The starting design is a 69-residue minibinder that lies along an exposed strand of its target, an Actinomycetes protein of the polyketide cyclase / dehydrase and lipid transport family.

Target sequence: MRVYEIDRSVAIRRPPDAVFALLADVQDVEPIPRRAPVEMVKEPLGATRIGTRWHERVRLLPGWWLRIESVVTELREPNLLGMDFRSRPWSGHLTYEISTDGDRGSVLHHHEILRVHRPLSALTRPIGRALERHIRERLADLRLVLEEGAPT

Starting design: MKILKAIRFNGDWLRLEVELDSGDQHLLNRSTADPDESVDIMSELIQAGGHSMSESDKETLREFLKRQQ

The two are predicted to dock like this:
């Protein structure tokens, strides 16, 4: 088993309440530009709260799908959203922490611990690079949506 | 199954709010490209959460997705 820990922050020109609202419903909102949709079930229906779960089916490789389960474990509006996630080859925990940045802005901090099981853990460098790219792109997409507004 | 709300996004995808025959309510993201495959995937994901789709739920979803193609 190999463990990855990633921390990245992005400054967003929107207040913490707006950032939190998007993150709490990121699975429910309109697709972020350039993000491919995934097959997903959220339960229960309604506002995200501690215990809310998502079940997703994502393609890892051509002809190879994974089921990913996530559950909200931490929620303190508007500053903290945390969840556990699990699939067969990996598991982990991520948090979004949101702090004030000046009068009208926020800093969004993404902390993620990813535990990769054998045999996939043998691909140490490719997985580390893929995780870093994924987080960087997600934060950039989130900032774009928040600062430019939802696409119409 | 009751389709409570449906929003089309990203071409052939739907975000659905549904009520299963059991009364359980879920939010779904589904493609309309292959309704039979979509029903199978949805049944799998709902079952992973400890719920189940009835045959009527599956037929309703399948026919709804076919109409959205």
């Amino acid at each position: 088993m190999r463990v990855y820990e990633i921390d990245r922050s992005v400054a967003i020109r929107r207040p913490p309440d707006a950032v939190f609202a998007l993150l709490a419903d990121v699975q429910d909102v309109e697709p972020i530009p350039r993000r491919a949709p995934v097959e997903m079930v959220k339960e229960p229906l309604g506002a995200t709260r501690i215990g809310t779960r998502w079940h997703e089916r994502v393609r890892l490789l051509p002809g190879w799908w994974l089921r990913i389960e996530s559950v909200v474990t931490e929620l303190r509006e508007p500053n903290l959203l945390g969840m556990d996630f699990r699939s067969r080859p990996w598991s982990g925990h991520l948090t979004y922490e949101i702090s004030t940045d000046g009068d009208r802005g926020s800093v969004l901090h993404h902390h993620e611990i990813l535990r990769v099981h054998r045999p996939l853990s043998a691909l140490t460098r490719p997985i580390g690079r893929a995780l870093e790219r994924h987080i960087r792109e997600r934060l950039a997409d989130l900032r774009l949506v928040l600062e430019e507004g939802a696409p119409t | 199954m009751k389709i409570l709300k449906a929003i089309r996004f990203n071409g052939d995808w739907l975000r659905l709010e549904v009520e299963l025959d059991s009364g359980d309510q879920h939010l779904l993201n589904r493609s309309t490209a292959d309704p039979d495959e979509s029903v199978d995937i949805m049944s799998e994901l709902i079952q992973a959460g400890g719920h189940s789709m009835s045959e009527s739920d599956k037929e309703t979803l399948r026919e709804f997705l076919k109409r959205q193609q």

All structures and binding outcomes described here come from computation, not from experiment.

The binder's third strand pairs with the target, with backbone hydrogen bonds running from binder Q25, L27 and N29 to target L45, K42 and M40, respectively. Beside this pairing, binder F9, N10 and W13 gather around target P37. The binder's first helix covers target E39, V41, H55, R57 and R67, with its own L45 in the middle of that patch, and H51 in the following loop forms a hydrogen bond to target E43. Each variant is built on, and compared with, the best design so far, called the working design. Replacements always refer to binder residues.

The first variant, H26F in the third strand, ranks better than the starting design. Both rings rest against target V41 and E43, so the partners stay the same, although neighbouring binder L27 loses its contact with target M40. Phenylalanine is less polar than histidine and probably makes a better cover for the valine and the aliphatic part of the glutamate. F26 enters the working design.

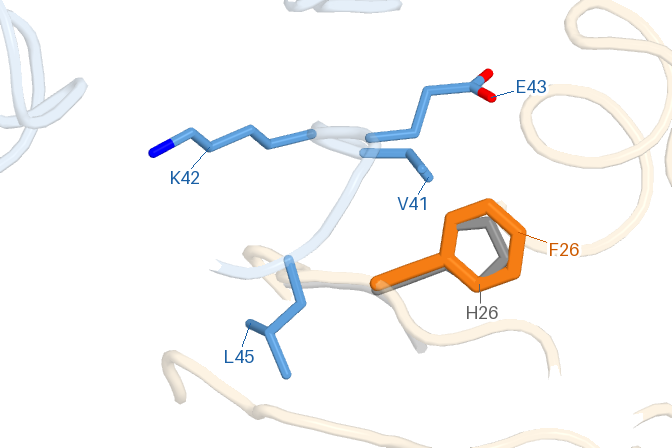
H26F, with the old side chain in gray, the new one in orange, and target V41, K42, E43 and L45 in blue. These views use one predicted model apiece and draw its polar contacts as dashes; the description keeps to bonds found in a majority of the models.

Q68N, near the end of the second helix, is predicted to destabilize the complex greatly. Neither amide makes a lasting contact with the target, so local contacts do not explain the result. The differences appear elsewhere: binder F9, N10 and W13 all leave target P37, while binder S31 gains hydrogen bonds to the backbone of target V38 and binder T32 meets target E39. This may be a poor exchange, but how the replacement would cause it is unclear. Q68 is kept.

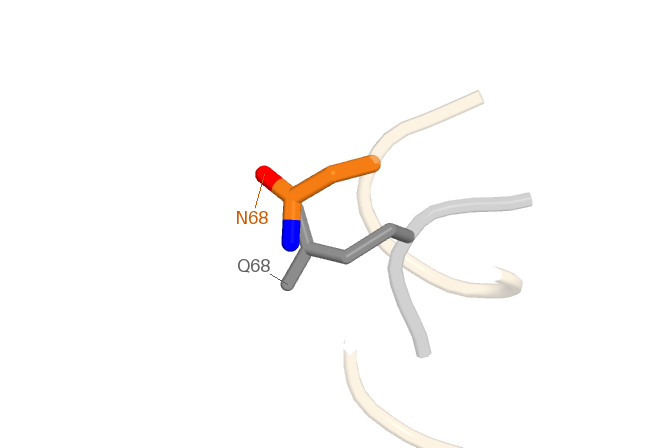
Q68N, with no target residue near enough to be drawn.

The replacement Q25L, in the third strand, is far inferior by the score. Leucine keeps both the backbone hydrogen bond and the packing that glutamine makes with target L45, leaving no visible loss to account for the drop. One possibility is that this position is partly exposed to solvent and suits a long side chain with a polar tip better than a branched hydrocarbon. The variant is set aside.

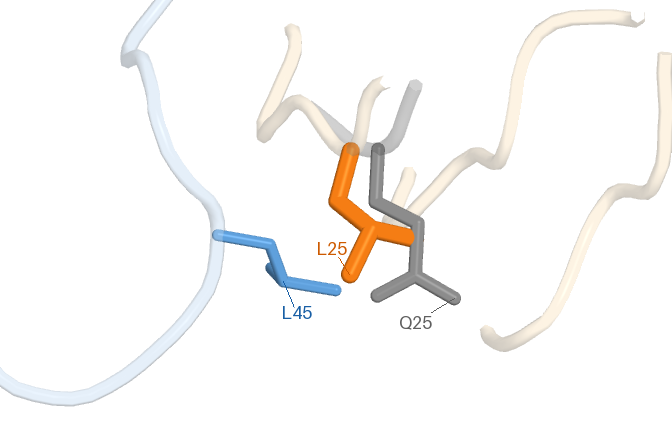
Q25L beside target L45.

H51N, in the loop after the first helix, also ranks far worse. Histidine forms a hydrogen bond to target E43, which the shorter asparagine hardly reaches. The rearrangement seen with Q68N largely recurs, as binder F9, N10 and W13 release target P37 and binder S31 and T32 bond to target V38 and E39. The penalty could therefore reflect the missing hydrogen bond, the wider shift, or both. The working design retains H51.

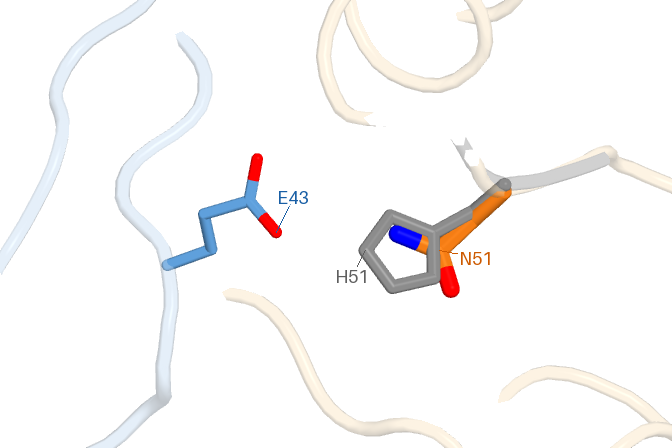
H51N and target E43.

With G49A, in the first helix, the design ranks worse. Glycine only grazes target E43 and H55, whereas alanine settles against H55. Alanine usually favors a helix and here adds a contact, so the result has no obvious explanation; perhaps the helix approaches the target too closely to accommodate a methyl group comfortably. Glycine stays.

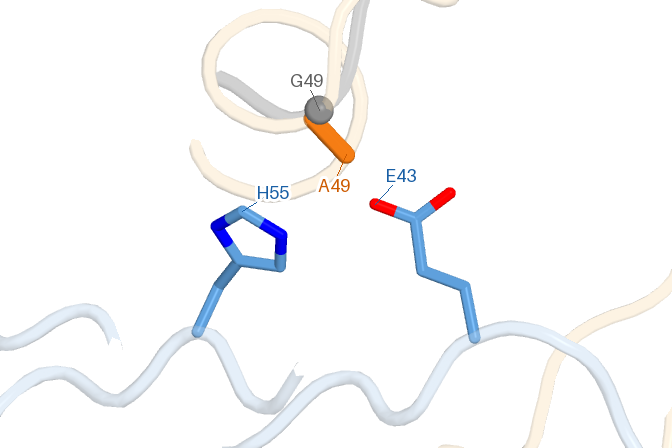
G49A near target E43 and H55.

R30V, in the third strand, is predicted to stabilize the complex. It removes a salt bridge to target E39, and the valine finds no steady partner in its place. Binder M42 also loses contact with target V41. Since the contacts show only losses, the benefit may lie within the binder, where a β-branched valine could help hold the pairing strand in its extended shape. A salt bridge at the surface often contributes little, because water competes for both charges. V30 joins F26 in the working design.

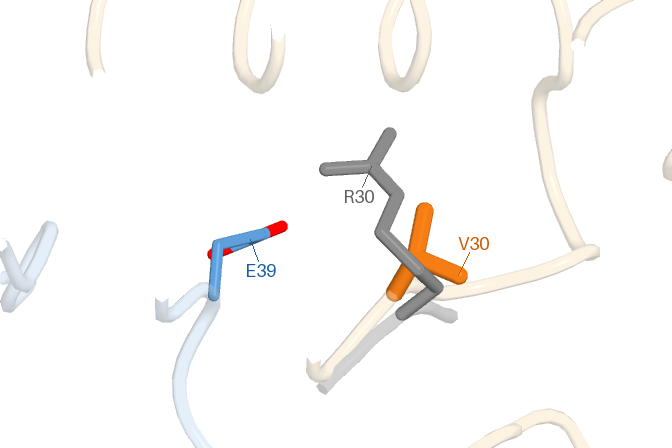
R30V next to target E39.

A variant combining R15H in the second strand, N29F in the third and A48E in the first helix is inferior by the score. Position 15 stays at the margin of the interface. F29 preserves the backbone pairing and packing with target M40 and reaches target W54, while E48 adds a salt bridge to target R67. Further polar contacts form with target E39 and R57, but binder F9 and N10 come away from target P37, and binder E44 from target W65. These losses may outweigh the additions, though no single replacement can be blamed. None is carried forward.

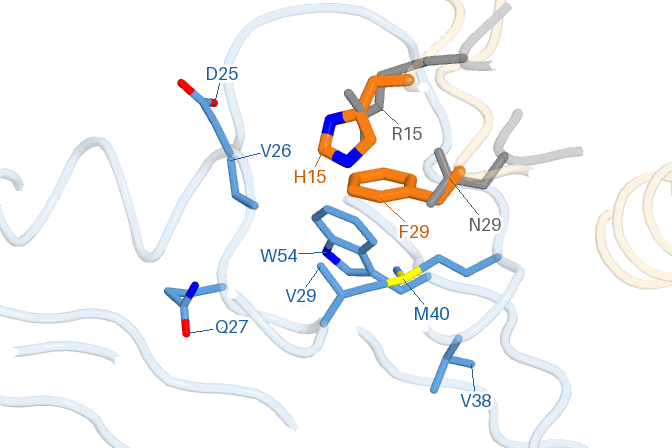
N29F and R15H among target D25, V26, Q27, V29, V38, M40 and W54.

E37L, in the first helix, leaves the ranking essentially unchanged. Neither glutamate nor leucine holds a contact with the target, and the accompanying loss of packing between binder E44 and target W65 has no evident cost. The position appears to tolerate very different chemistry because it lies outside the interface proper. The working design keeps E37.

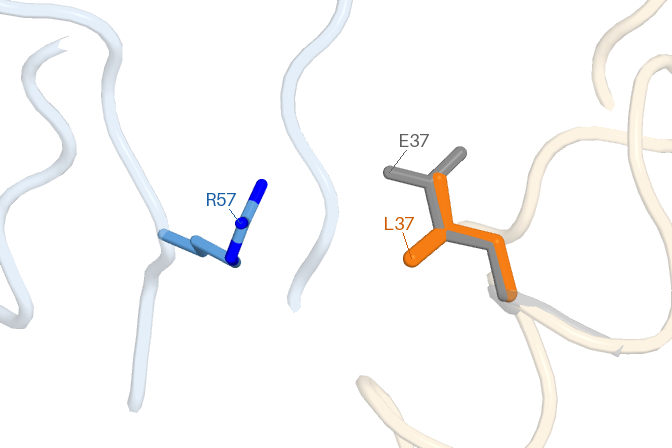
E37L with target R57.

Together, Q25R and N29K in the third strand and E44Q in the first helix are superior by the score. R25 meets target L45 just as glutamine does. K29 maintains the backbone pairing and packing with target M40, but also lies against target D28 and donates a hydrogen bond to the backbone of target Q27. Lysine's length and positive tip plausibly suit this acidic stretch. Q44 gives up the salt bridge to target R67 and the contact with target W65, while binder L27 regains target M40. The lysine is an attractive explanation, although this variant cannot apportion the credit. All three replacements are adopted.

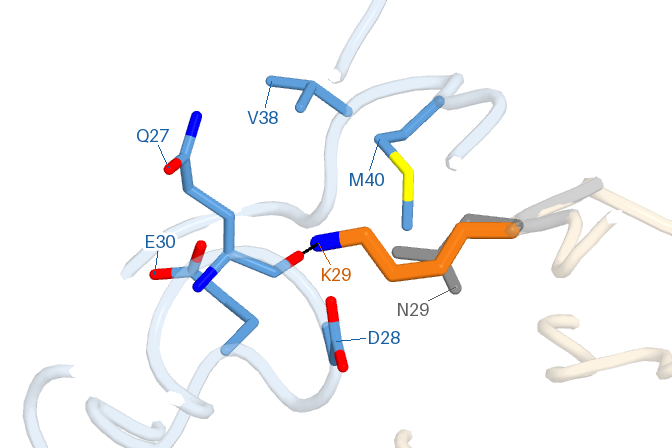
N29K with target Q27, D28, E30, V38 and M40.

The combination of W13F, K29N and I41T is predicted to destabilize the complex. In the second strand, the smaller ring of F13 still covers target P37 and E39 but no longer V38. Restoring asparagine at position 29 removes the contacts with target Q27 and D28, and binder L27 shifts away from target D28 and M40 to touch target L45. Binder R15 also loses target V29. In the helix, T41 keeps its packing and adds a hydrogen bond to target R57, which also gains a salt bridge from binder E37. These polar additions apparently fail to offset the thinner contact along the sheet, and the variant is discarded.

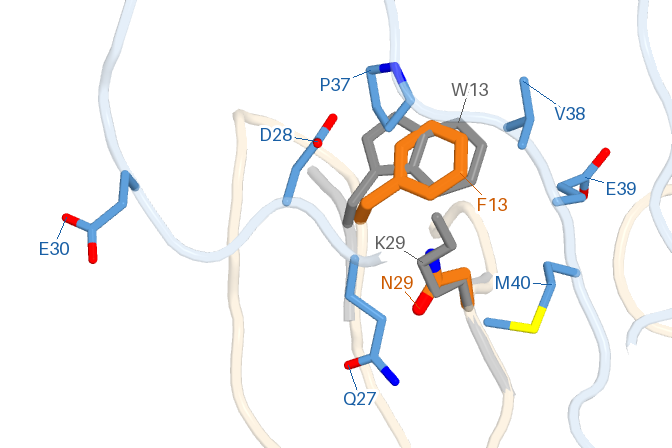
K29N and W13F with target Q27, D28, E30 and P37 through M40.

On its own, K29M ranks worse. Methionine is similar to lysine in length and preserves both the backbone bond and the packing with target M40, but its side chain cannot donate a hydrogen bond, and the contacts with target Q27 and D28 disappear. A new contact between binder F9 and target E30 does not compensate. This isolated replacement suggests that lysine's amino group matters beyond its reach alone, and K29 remains.

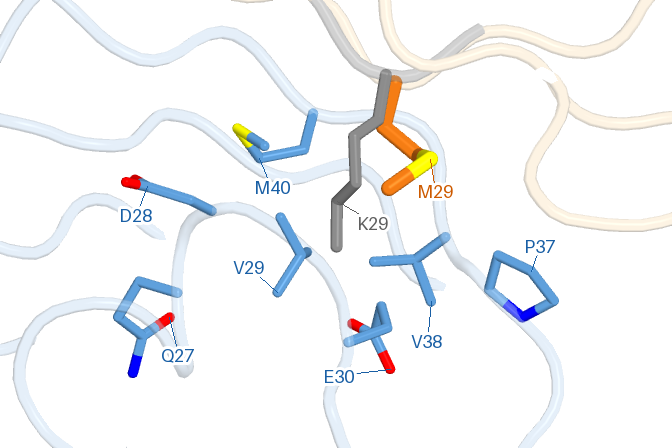
K29M surrounded by target Q27 through E30, P37, V38 and M40.

The variant carrying L4V, N10R and L45V is far inferior by the score. In the first helix, binder L45 spans target E39, M40, V41, H55 and R67; the shorter valine keeps V41 and H55 and picks up R57, but loses the rest. V4, in the first strand, gives up a marginal contact with target L45. In the loop, R10 leaves target P37 for P33 and bonds to both the backbone and the carboxylate of target E30. Binder F9 also releases target P37, binder L27 loses target M40, and the backbone bond between binder R25 and target L45 breaks. Both the centre and the ends of the interface seem to suffer, and none of the replacements is kept.

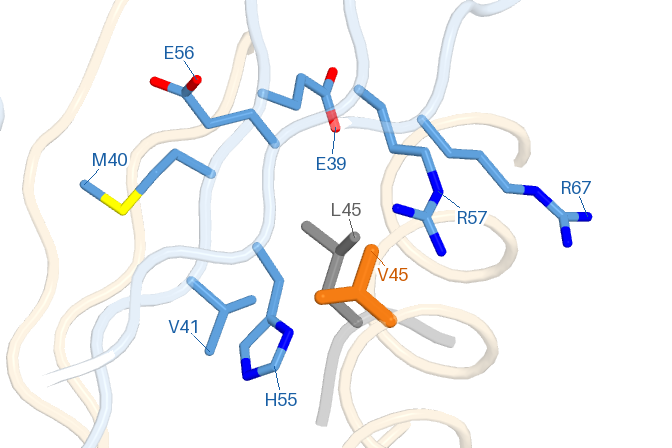
L45V facing target E39, M40, V41, H55, E56, R57 and R67.

E17R, M42Y and L45R, introduced together, are predicted to destabilize the complex severely. In the working design, binder E17 in the second strand touches target L45, binder M42 touches target E39, and binder L45 fills the central patch. The variant cannot be placed reliably on the target, so its contacts are unknown. An arginine at position 45 would bring positive charge close to target R57 and R67, and a tyrosine at 42 might crowd the helix face, but both explanations are conjecture. The working design is unchanged.

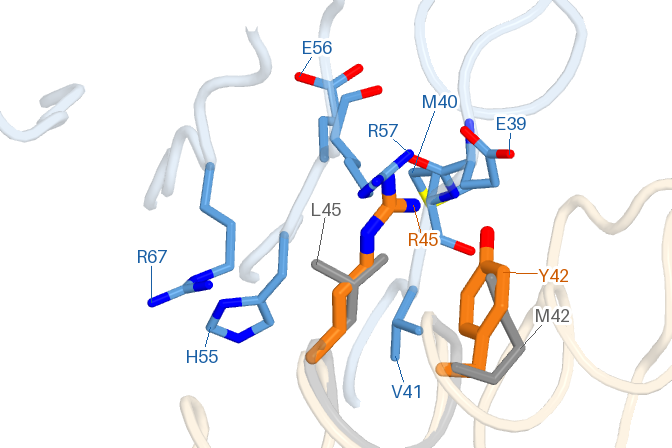
L45R and M42Y laid onto the earlier design's pose, with target E39 through V41, H55 through R57, and R67.

Combining F9L, N10F and L45S gives a design that ranks worse. At the end of the first strand and in the adjoining loop, both new residues leave target P37: L9 only brushes target P31, and F10 rests against it. The small, polar S45 retains just target V41 from the leucine's broad footprint. Other helix residues make new contacts, binder S38 with target E39, I41 with target W65 and M42 with target V41. The result is consistent with a need for leucine at 45 and for coverage of target P37, without separating the two. The variant is not retained.

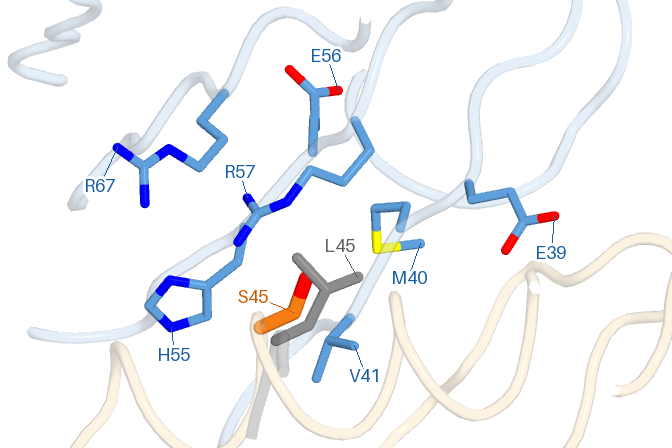
L45S opposite target E39, M40, V41, H55, E56, R57 and R67.

Q44N, in the first helix, is about equal by the score. Glutamine scarcely meets target R67, whereas asparagine forms a hydrogen bond to it. A bond at this rim of the interface probably just replaces one with water, which would also fit the earlier improvement in a variant that lost the salt bridge here. Q44 stays.

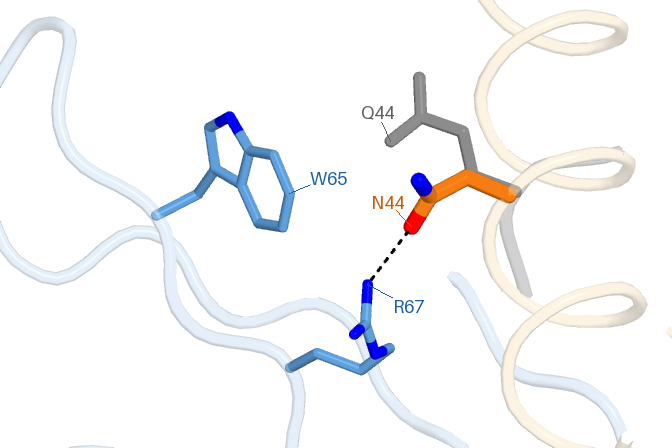
Q44N beside target W65 and R67.

The reversion R25Q ranks about the same as the working design. Both residues make the backbone hydrogen bond to target L45 and lie against it. Arginine's charge thus seems unnecessary, and the gain from the variant that introduced it more likely comes from N29K, E44Q or both. R25 is left in place.

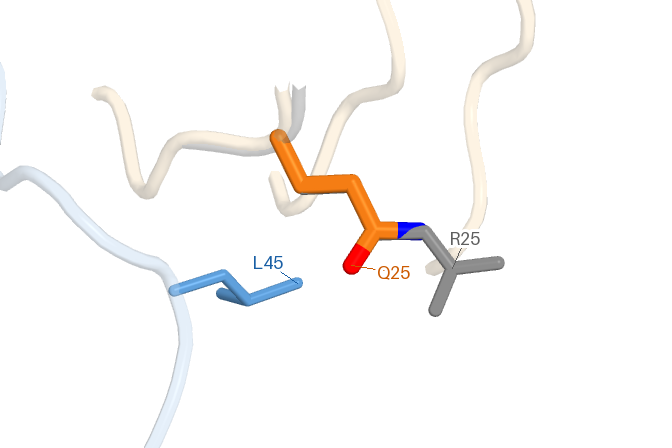
R25Q alongside target L45.

The best design overall carries Q25R, H26F, N29K, R30V and E44Q. It ranks far better than the starting design, and its interface is predicted with confidence.

Final design: MKILKAIRFNGDWLRLEVELDSGDRFLLKVSTADPDESVDIMSQLIQAGGHSMSESDKETLREFLKRQQ

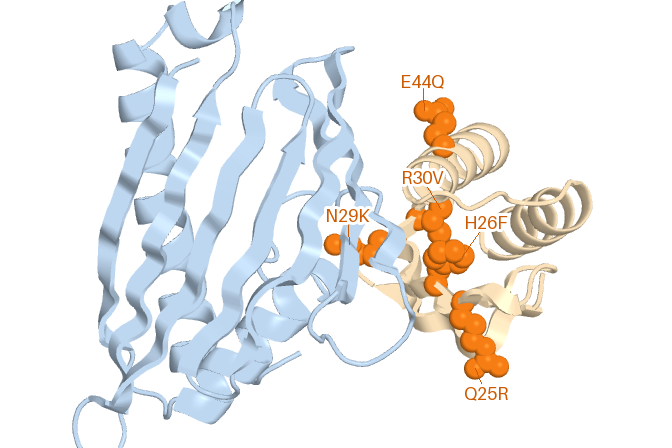
The whole final complex, with the target in pale blue, the binder in pale orange, and side chains that differ from the start as orange spheres.

Against this target, the predictions favor a binder strand that pairs through positions 25, 27 and 29 with the backbone of target L45, K42 and M40. Along that strand they prefer a long, polar-tipped residue at 25, either glutamine or arginine, and a phenylalanine at 26 over target V41 and E43. They also prefer a lysine at 29 that reaches target Q27 and D28, and valine over arginine at 30, even at the cost of a salt bridge.

Around the strand, the best-ranked designs keep leucine at binder position 45 over the patch containing target V41 and H55, glycine at 49, and a histidine at 51 bonded to target E43. They also keep binder F9, N10 and W13 against target P37. The evidence for that cluster and for the leucine is less direct, because these residues are only replaced in combination. Binder positions 37 and 44 tolerate the replacements tried. The predictions disfavor leucine at 25, methionine at 29, asparagine at 51 and, for unexplained reasons, at 68, as well as variants that shrink or charge position 45. They give little reason to add polar contacts at the rim when packing at the centre or around target P37 is lost in exchange.